# Mutations in a nanobody modelled against an archaeal transcriptional regulator

The target is a transcriptional regulator from Archaea, possibly a single domain of it.

Target sequence: MPWDEISYTVASKTRKSVVLKLTVPRTPTFLANNLKINLANISRALTELEEKGIVECLTPDQRVGKIYSLTKKGNEVISTIKTMEET

Starting nanobody, numbered sequentially along the chain: QVQLVESVGGLVQPGDSLRLSCAASGPDFRLPLVAWFRQVPGKEREFVSHIYLSGRTKYADSVEGRFTISRDSAKRTVYLQMNTLAPEDTAAYYCAAIYRYPDDDDDGDYLVSWGQGTLVTVSS

A model of the two together, with the target as the first chain:
């Protein structure tokens, strides 16, 4: 159970929103537009989540238009978040 | 801040049972996830069990069928019933919670609390 990663993700509204949108691979620009969060904050959240192994960049060689997705650990994180929020 | 207090653990014999409690105190709060962890000195903390507000539970394979997590209907106390204890269960047991206050933005930040831990010793 990735308790530390779950805790880290839900402690930030931006991190939580980002991971919930990455069930499908997305670019930072898509996330910024869809979530109505400025691109700098999206990019920071993605960097933080990547450092924790929650997300990964599928296109590490691209300078622009990077595509991010959930890792296996990231899928466990969102599964727990969704269950916590069931009433 | 929510404060978590574990019950006193103990020294027991192999095959004995022991029930731990984790009492949460503080202002009115929602407690969507409570977990038990354990740690042997010099080793990483190990997941034992968790319970959601819905009552759904999960267990580590190592405690399969021997441990039961439950929560009080008042939603302030979570229990860990430990049956058929063995020397391998000797550890410091910690409760942890992810929580939020009901008057905050429901999409707002969650908070995390840990208990101080309680020692369970199963002698040989």
């Amino acid at each position: 159970m990735p308790w530390d990663e779950i805790s880290y993700t839900v402690a930030s509204k931006t991190r939580k929103s980002v991971v919930l949108k990455l069930t499908v691979p997305r670019t930072p620009t898509f996330l910024a537009n869809n979530l109505k969060i400025n691109l700098a904050n999206i990019s920071r959240a993605l960097t933080e989540l990547e450092e924790k192994g929650i997300v990964e960049c599928l296109t590490p060689d691209q300078r622009v238009g990077k595509i991010y997705s959930l890792t296996k650990k990231g899928n466990e994180v969102i599964s727990t978040i969704k269950t916590m929020e069931e009433t | 801040q929510v404060q978590l207090v574990e019950s006193v653990g103990g020294l027991v014999q192999p095959g004995d049972s022991l029930r731990l409690s984790c009492a949460a105190s503080g202002p009115d709060f929602r407690l969507p996830l409570v977990a038990w962890f354990r740690q042997v000195p010099g080793k990483e903390r190990e997941f034992v069990s968790h319970i959601y507000l819905s009552g759904r539970t999960k267990y580590a394979d190592s405690v399969e069928g021997r441990f039961t997590i439950s929560r009080d209907s008042a939603k302030r106390t979570v229990y860990l019933q430990m049956n058929t204890l063995a020397p391998e269960d000797t550890a410091a047991y910690y409760c942890a919670a992810i929580y939020r206050y009901p008057d905050d933005d429901d999409d707002g930040d969650y908070l995390v609390s840990w208990g101080q831990g309680t020692l369970v010793t199963v002698s040989s």

No measurement enters this account; every structure and effect is predicted.

## CDR3 and CDR1 along the target's helices

With G108→N in place, the binder is predicted to roughly match the starting design. The CDR3 glycine only grazes target K13, and the asparagine finds no lasting partner, so the position appears to tolerate a side chain without using it. The starting sequence remains the working design.

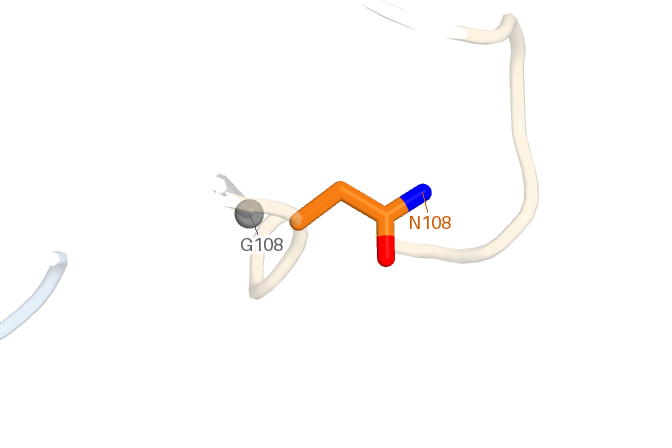
G108→N, with no target residue near enough to draw; close-ups show the old side chain in gray, the new in orange and target residues in blue. Here and below, any dashes link polar atoms that lie close in one sampled model; the discussion ignores those that don't recur across predictions.

The next change is I98→P, and the predicted verdict is strongly destabilizing for binding. In CDR3, I98 rests against target W3 and M84, bridging two helices, whereas the proline variant cannot be placed reliably on the target. Proline offers less hydrophobic reach and constrains the backbone, and either could be responsible. Isoleucine stays.

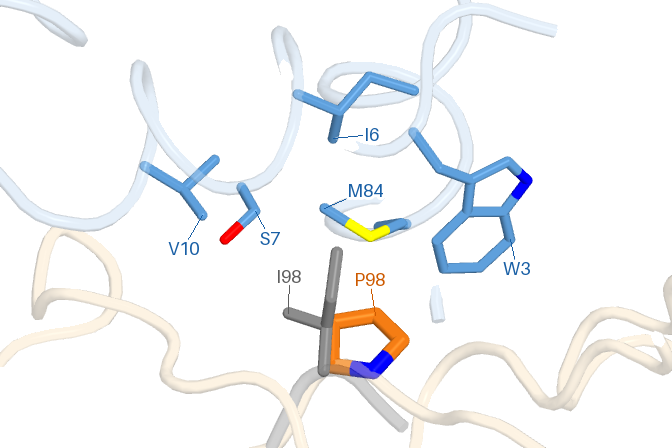
I98→P beside target W3, I6, S7, V10 and M84.

When R30→H, L33→M and D107→T are tried together, modelled binding drops. Binder position 30 makes no steady contact with either side chain. In CDR1, M33 keeps the leucine's contacts with target W3 and M84 and adds T80, while T107 in CDR3 replaces a glancing contact with a backbone hydrogen bond to target K13. These gains do not explain the decline, and all three mutations are discarded.

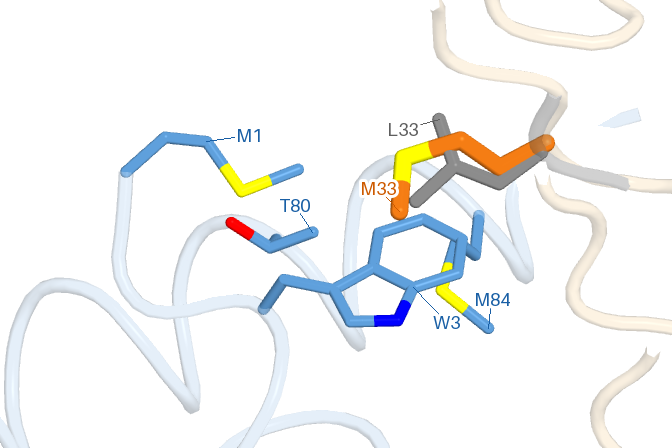
L33→M among target M1, W3, T80 and M84.

On this prediction, D107→Y, D109→W and Y110→A would make binding much weaker. No dependable complex emerges, and the variant is dropped. Of the original CDR3 residues, D107 only brushes target K13, but D109 lies against A11 and hydrogen-bonds to the K13 backbone. Binder Y110 pairs its backbone with that of target V10, presses against V10 and M84, and hydrogen-bonds to E85. Losing its ring is a plausible cause, although the two bulky neighbours may also interfere.

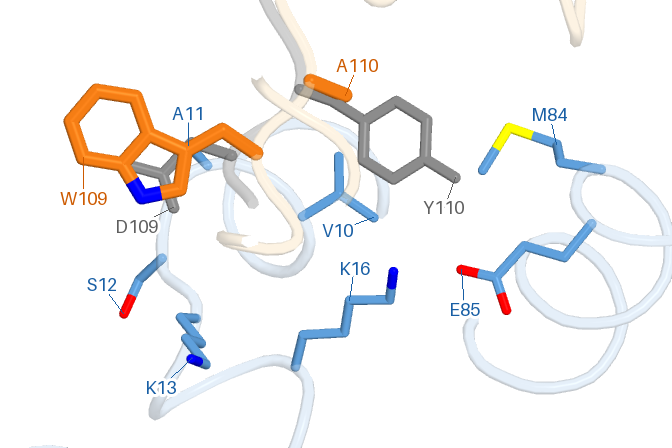
Y110→A and D109→W near target V10, A11, S12, K13, K16, M84 and E85.

With Y110→Q alone, the binder is expected to underperform the working design. Glutamine preserves the backbone hydrogen bond and the packing with target V10, but loses M84 and E85. A new contact between binder D106 and target K13 does not compensate, nor does relief of the like-charge approach between binder R100 and target K16. Tyrosine is retained, and its ability to span both helices probably matters.

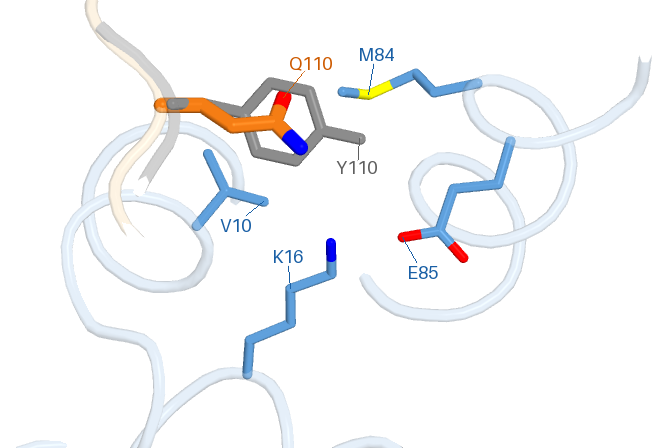
Y110→Q with target V10, K16, M84 and E85.

Taken by itself, L33→M is computed to destabilize binding. Methionine reaches target M1 and T80 as well as the W3 and M84 that leucine covers, so lost contacts are not the explanation. Its flexible chain may cost more to fix in place than the branched leucine, which is kept. This mutation could account for the earlier decline with R30→H and D107→T.

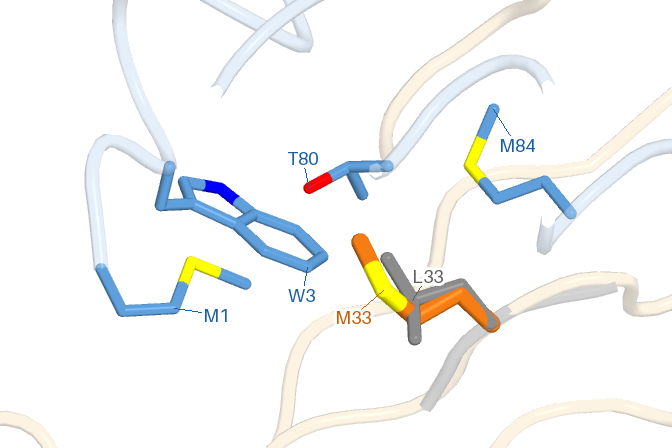
L33→M as a single mutation, with target M1, W3, T80 and M84.

When V112→Q is tried in CDR3, binding rises in the model. Valine contacts only target S7; glutamine keeps that contact and adds a hydrogen bond to W3, while binder I98 also settles against S7. A longer polar side chain seems to suit this spot beside the tryptophan, where it can reach a partner that valine cannot bond to. The variant becomes the working design.

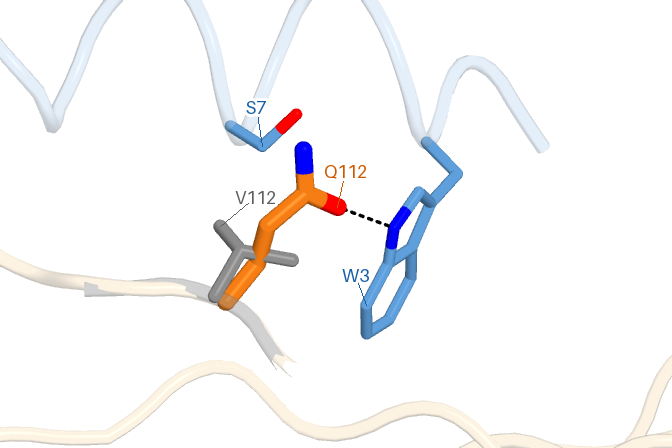
V112→Q next to target W3 and S7.

The combination of I98→V, R100→P and Y110→F would, by this prediction, leave binding far weaker. The complex is too uncertain to read, and the set is rejected. Valine shortens a side chain that lies against target W3 and S7, and phenylalanine lacks the hydroxyl for bonding to E85. Proline removes the positive charge near target K16 but may distort CDR3. Their separate effects are unknown.

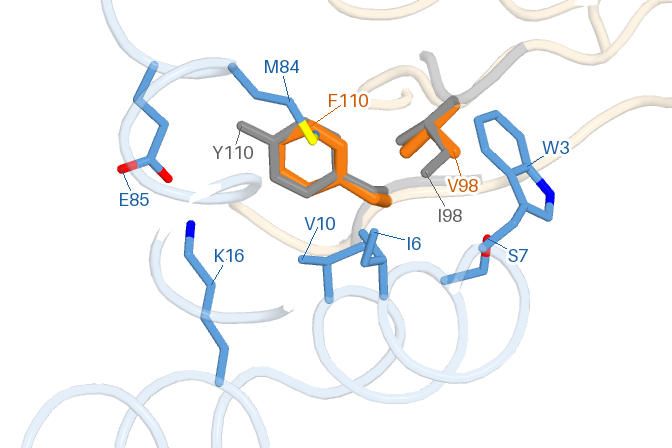
Y110→F and I98→V with target W3, I6, S7, V10, K16, M84 and E85.

Carrying D109→I, the binder is predicted to outperform the working design, and it takes over that role. Isoleucine gives up the aspartate's hydrogen bond to the target K13 backbone but lies across A11, S12 and K13, and binder G108 gains a backbone hydrogen bond to K16. Despite the nearby lysines, this surface appears to prefer nonpolar cover to an acid, perhaps because alanine and the lysine's carbon chain offer hydrophobic contact.

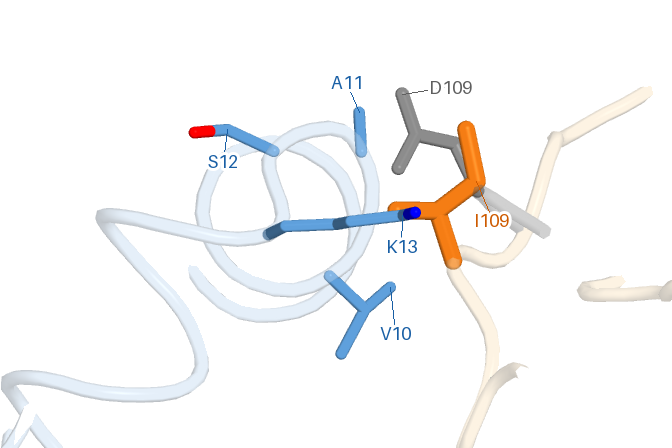
D109→I against target V10, A11, S12 and K13.

## CDR2 and the surroundings of target W3 and M84

The next variant combines A35→L, Y52→W and A96→M, and its computed effect on binding is severely destabilizing. Binder A35 in CDR1 and A96 in CDR3 both touch target W3, while Y52 in CDR2 covers T80, T83 and M84. With all three enlarged, no credible binding mode is found. The alanines may be leaving room that the target's tryptophan needs, though crowding at position 52 is also possible. None is adopted.

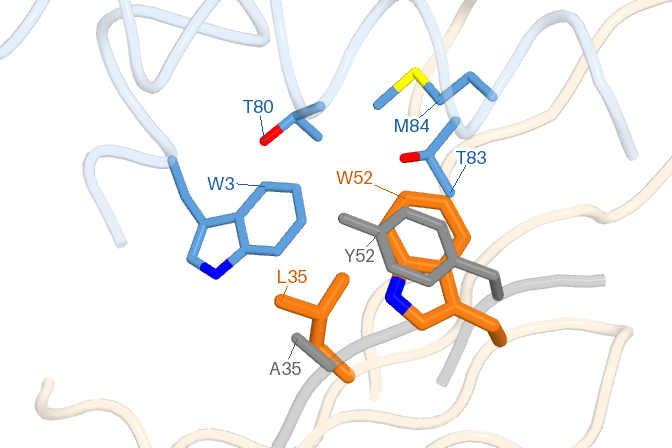
Y52→W and A35→L with target W3, T80, T83 and M84.

With L33→T and R56→Y tried as a pair, modelled binding falls steeply. Threonine still touches target W3 and M84, but is smaller and more polar than leucine. In CDR2, R56 lies against target T83 and forms a salt bridge with E86; tyrosine loses the bridge and only skims T83. Poorer hydrophobic cover and the missing charge could each contribute, and both original residues stay.

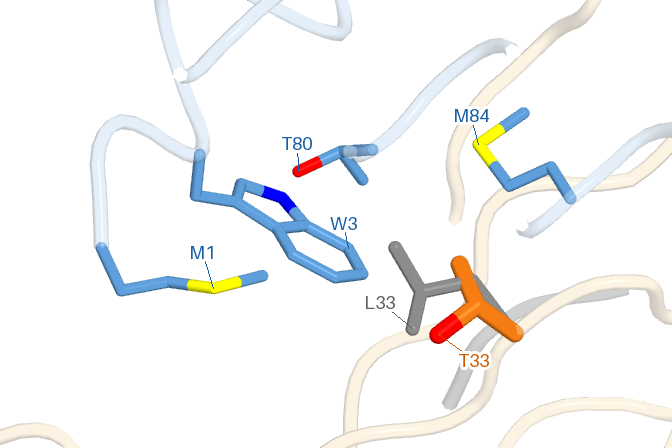
L33→T near target M1, W3, T80 and M84.

On this prediction, Y52→F would weaken binding greatly. Tyrosine sits against target T80, T83 and M84, and without its hydroxyl the binder has no well-defined placement. The contacts do not explain so large an effect, since no hydrogen bond from that hydroxyl to the target is evident. The working design is unchanged.

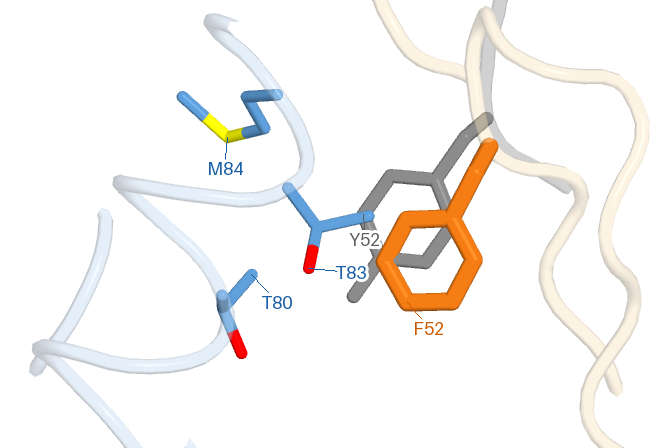
Y52→F, with the variant laid onto the earlier design's pose, beside target T80, T83 and M84.

With S54→N and I98→L in place, the binder is expected to surpass the working design. In CDR2, S54 has no steady partner, whereas asparagine lightly touches target T83, E86 and T87. L98 keeps the isoleucine's contacts with target W3 and M84 and exchanges I6 for S7, while binder R56 loses its packing against T83. A better hydrophobic fit or the longer polar reach might explain the gain. Both mutations are carried forward.

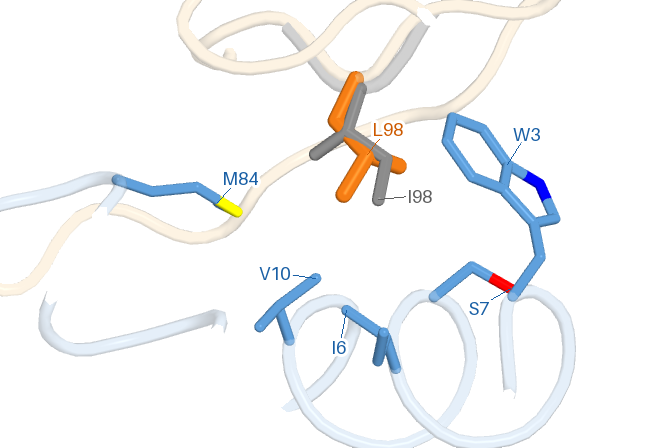
I98→L among target W3, I6, S7, V10 and M84.

The following change comprises P32→Y, Y52→F and L111→K, and is predicted to stabilize binding. In CDR1, Y32 contacts target M84 as proline did; F52 covers T80, T83 and M84 as tyrosine did; and position 111 in CDR3 has no steady contact before or after. Binder N54 now hydrogen-bonds to target E86 and R56 regains T83, although Q112 loses S7.

All three mutations enter the working design, with no way to divide the credit. Because Y52→F alone fared so badly in an earlier background, its effect seems to depend on the surrounding sequence, and the hydroxyl cannot be a general requirement.

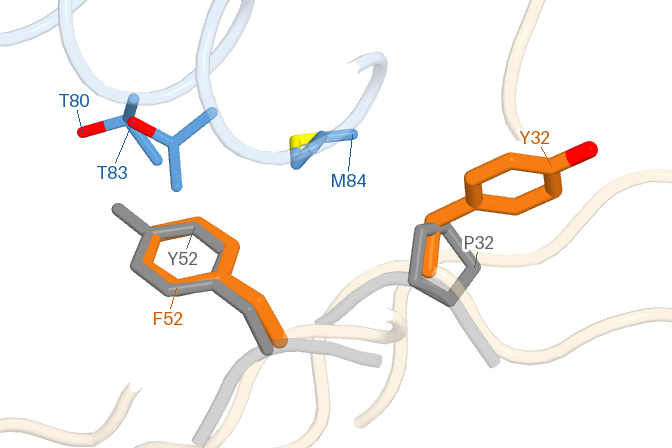
Y52→F and P32→Y with target T80, T83 and M84.

When Y32→L is tried, binding declines in the model. Leucine still meets target M84, but binder R56 slips off T83. The broad aromatic ring may cover the methionine better or help position the neighbouring loops, and tyrosine is kept.

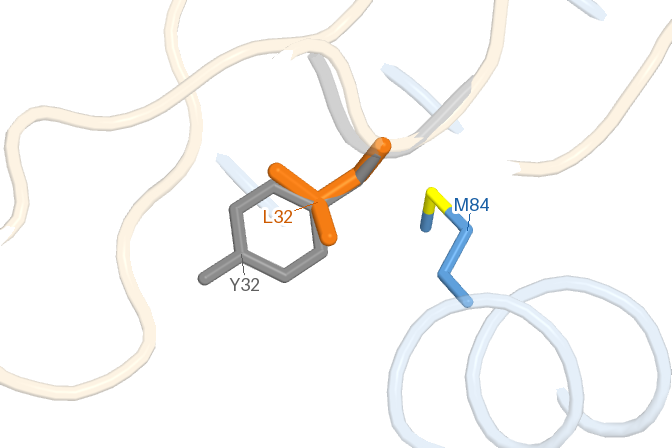
Y32→L beside target M84.

Together, L98→P and I109→V would make predicted binding far weaker. L98 contacts target W3, S7 and M84, and I109 contacts A11 and K13; after the mutations, the binder cannot be positioned with confidence. Proline at 98 was similarly damaging on its own, making it the likelier cause, while the effect of valine remains unresolved. Neither is kept.

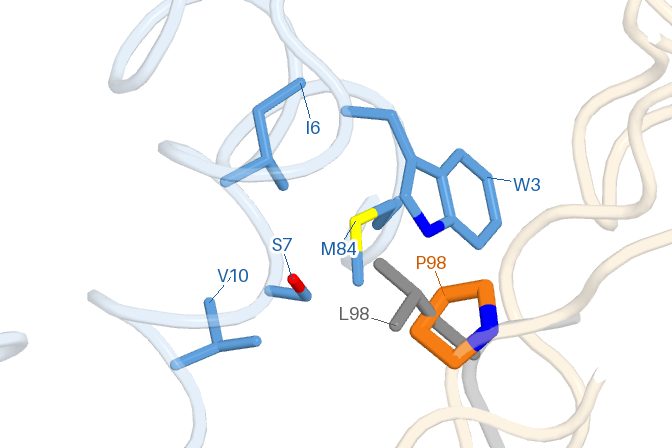
L98→P, with the variant laid onto the earlier design's pose, near target W3, I6, S7, V10 and M84.

## The interface as a whole

The best design carries P32→Y, Y52→F, S54→N, I98→L, D109→I, L111→K and V112→Q. It is predicted to bind far better than the starting nanobody, with a confidently modelled interface.

Its sequence is: QVQLVESVGGLVQPGDSLRLSCAASGPDFRLYLVAWFRQVPGKEREFVSHIFLNGRTKYADSVEGRFTISRDSAKRTVYLQMNTLAPEDTAAYYCAALYRYPDDDDDGIYKQSWGQGTLVTVSS

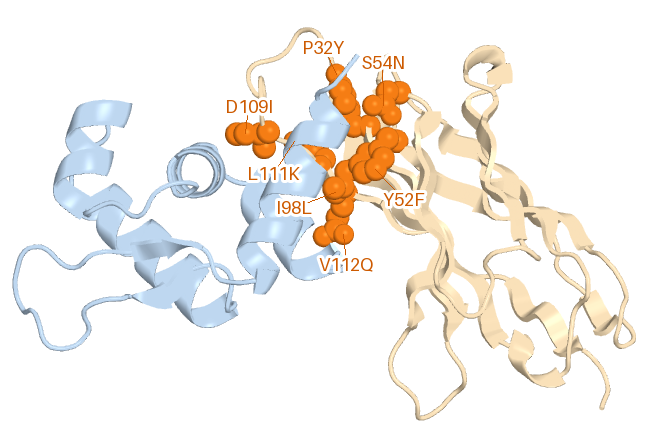
The whole final complex, with the target in pale blue, the binder in pale orange and side chains that differ from the start as orange spheres.

The predictions favor a hydrophobic centre built around target W3 and M84. Binder L33 and L98 touch both, and branched aliphatic side chains suit these positions. A35, A96 and framework F37 and W114 also surround W3, while the rings of Y32 and F52 lie against M84. Position 52 is aromatic throughout, with the choice of tyrosine or phenylalanine apparently depending on context. Binder F47 and H50 cover target M1, though neither was varied.

Along CDR3, the models favor tyrosine at 110 to link target V10, M84 and E85, isoleucine at 109 over A11 and K13, and glutamine at 112 to hydrogen-bond with W3. Polar residues meet the target's acids at the edges: binder N54 and R56 engage E86, and framework R45 forms a salt bridge with D4. Binder R100 remains close to the like charge of target K16, and no variant replaces it in isolation.

The predictions argue against proline at 98, methionine at 33, glutamine at 110 and leucine in place of Y32. Less specifically, they disfavor enlarging positions 35, 52 and 96 together, or combining a polar residue at 33 with loss of R56. Additional contacts alone do not ensure better predicted binding, and a mutation disfavored in one background can still belong to an improved design in another.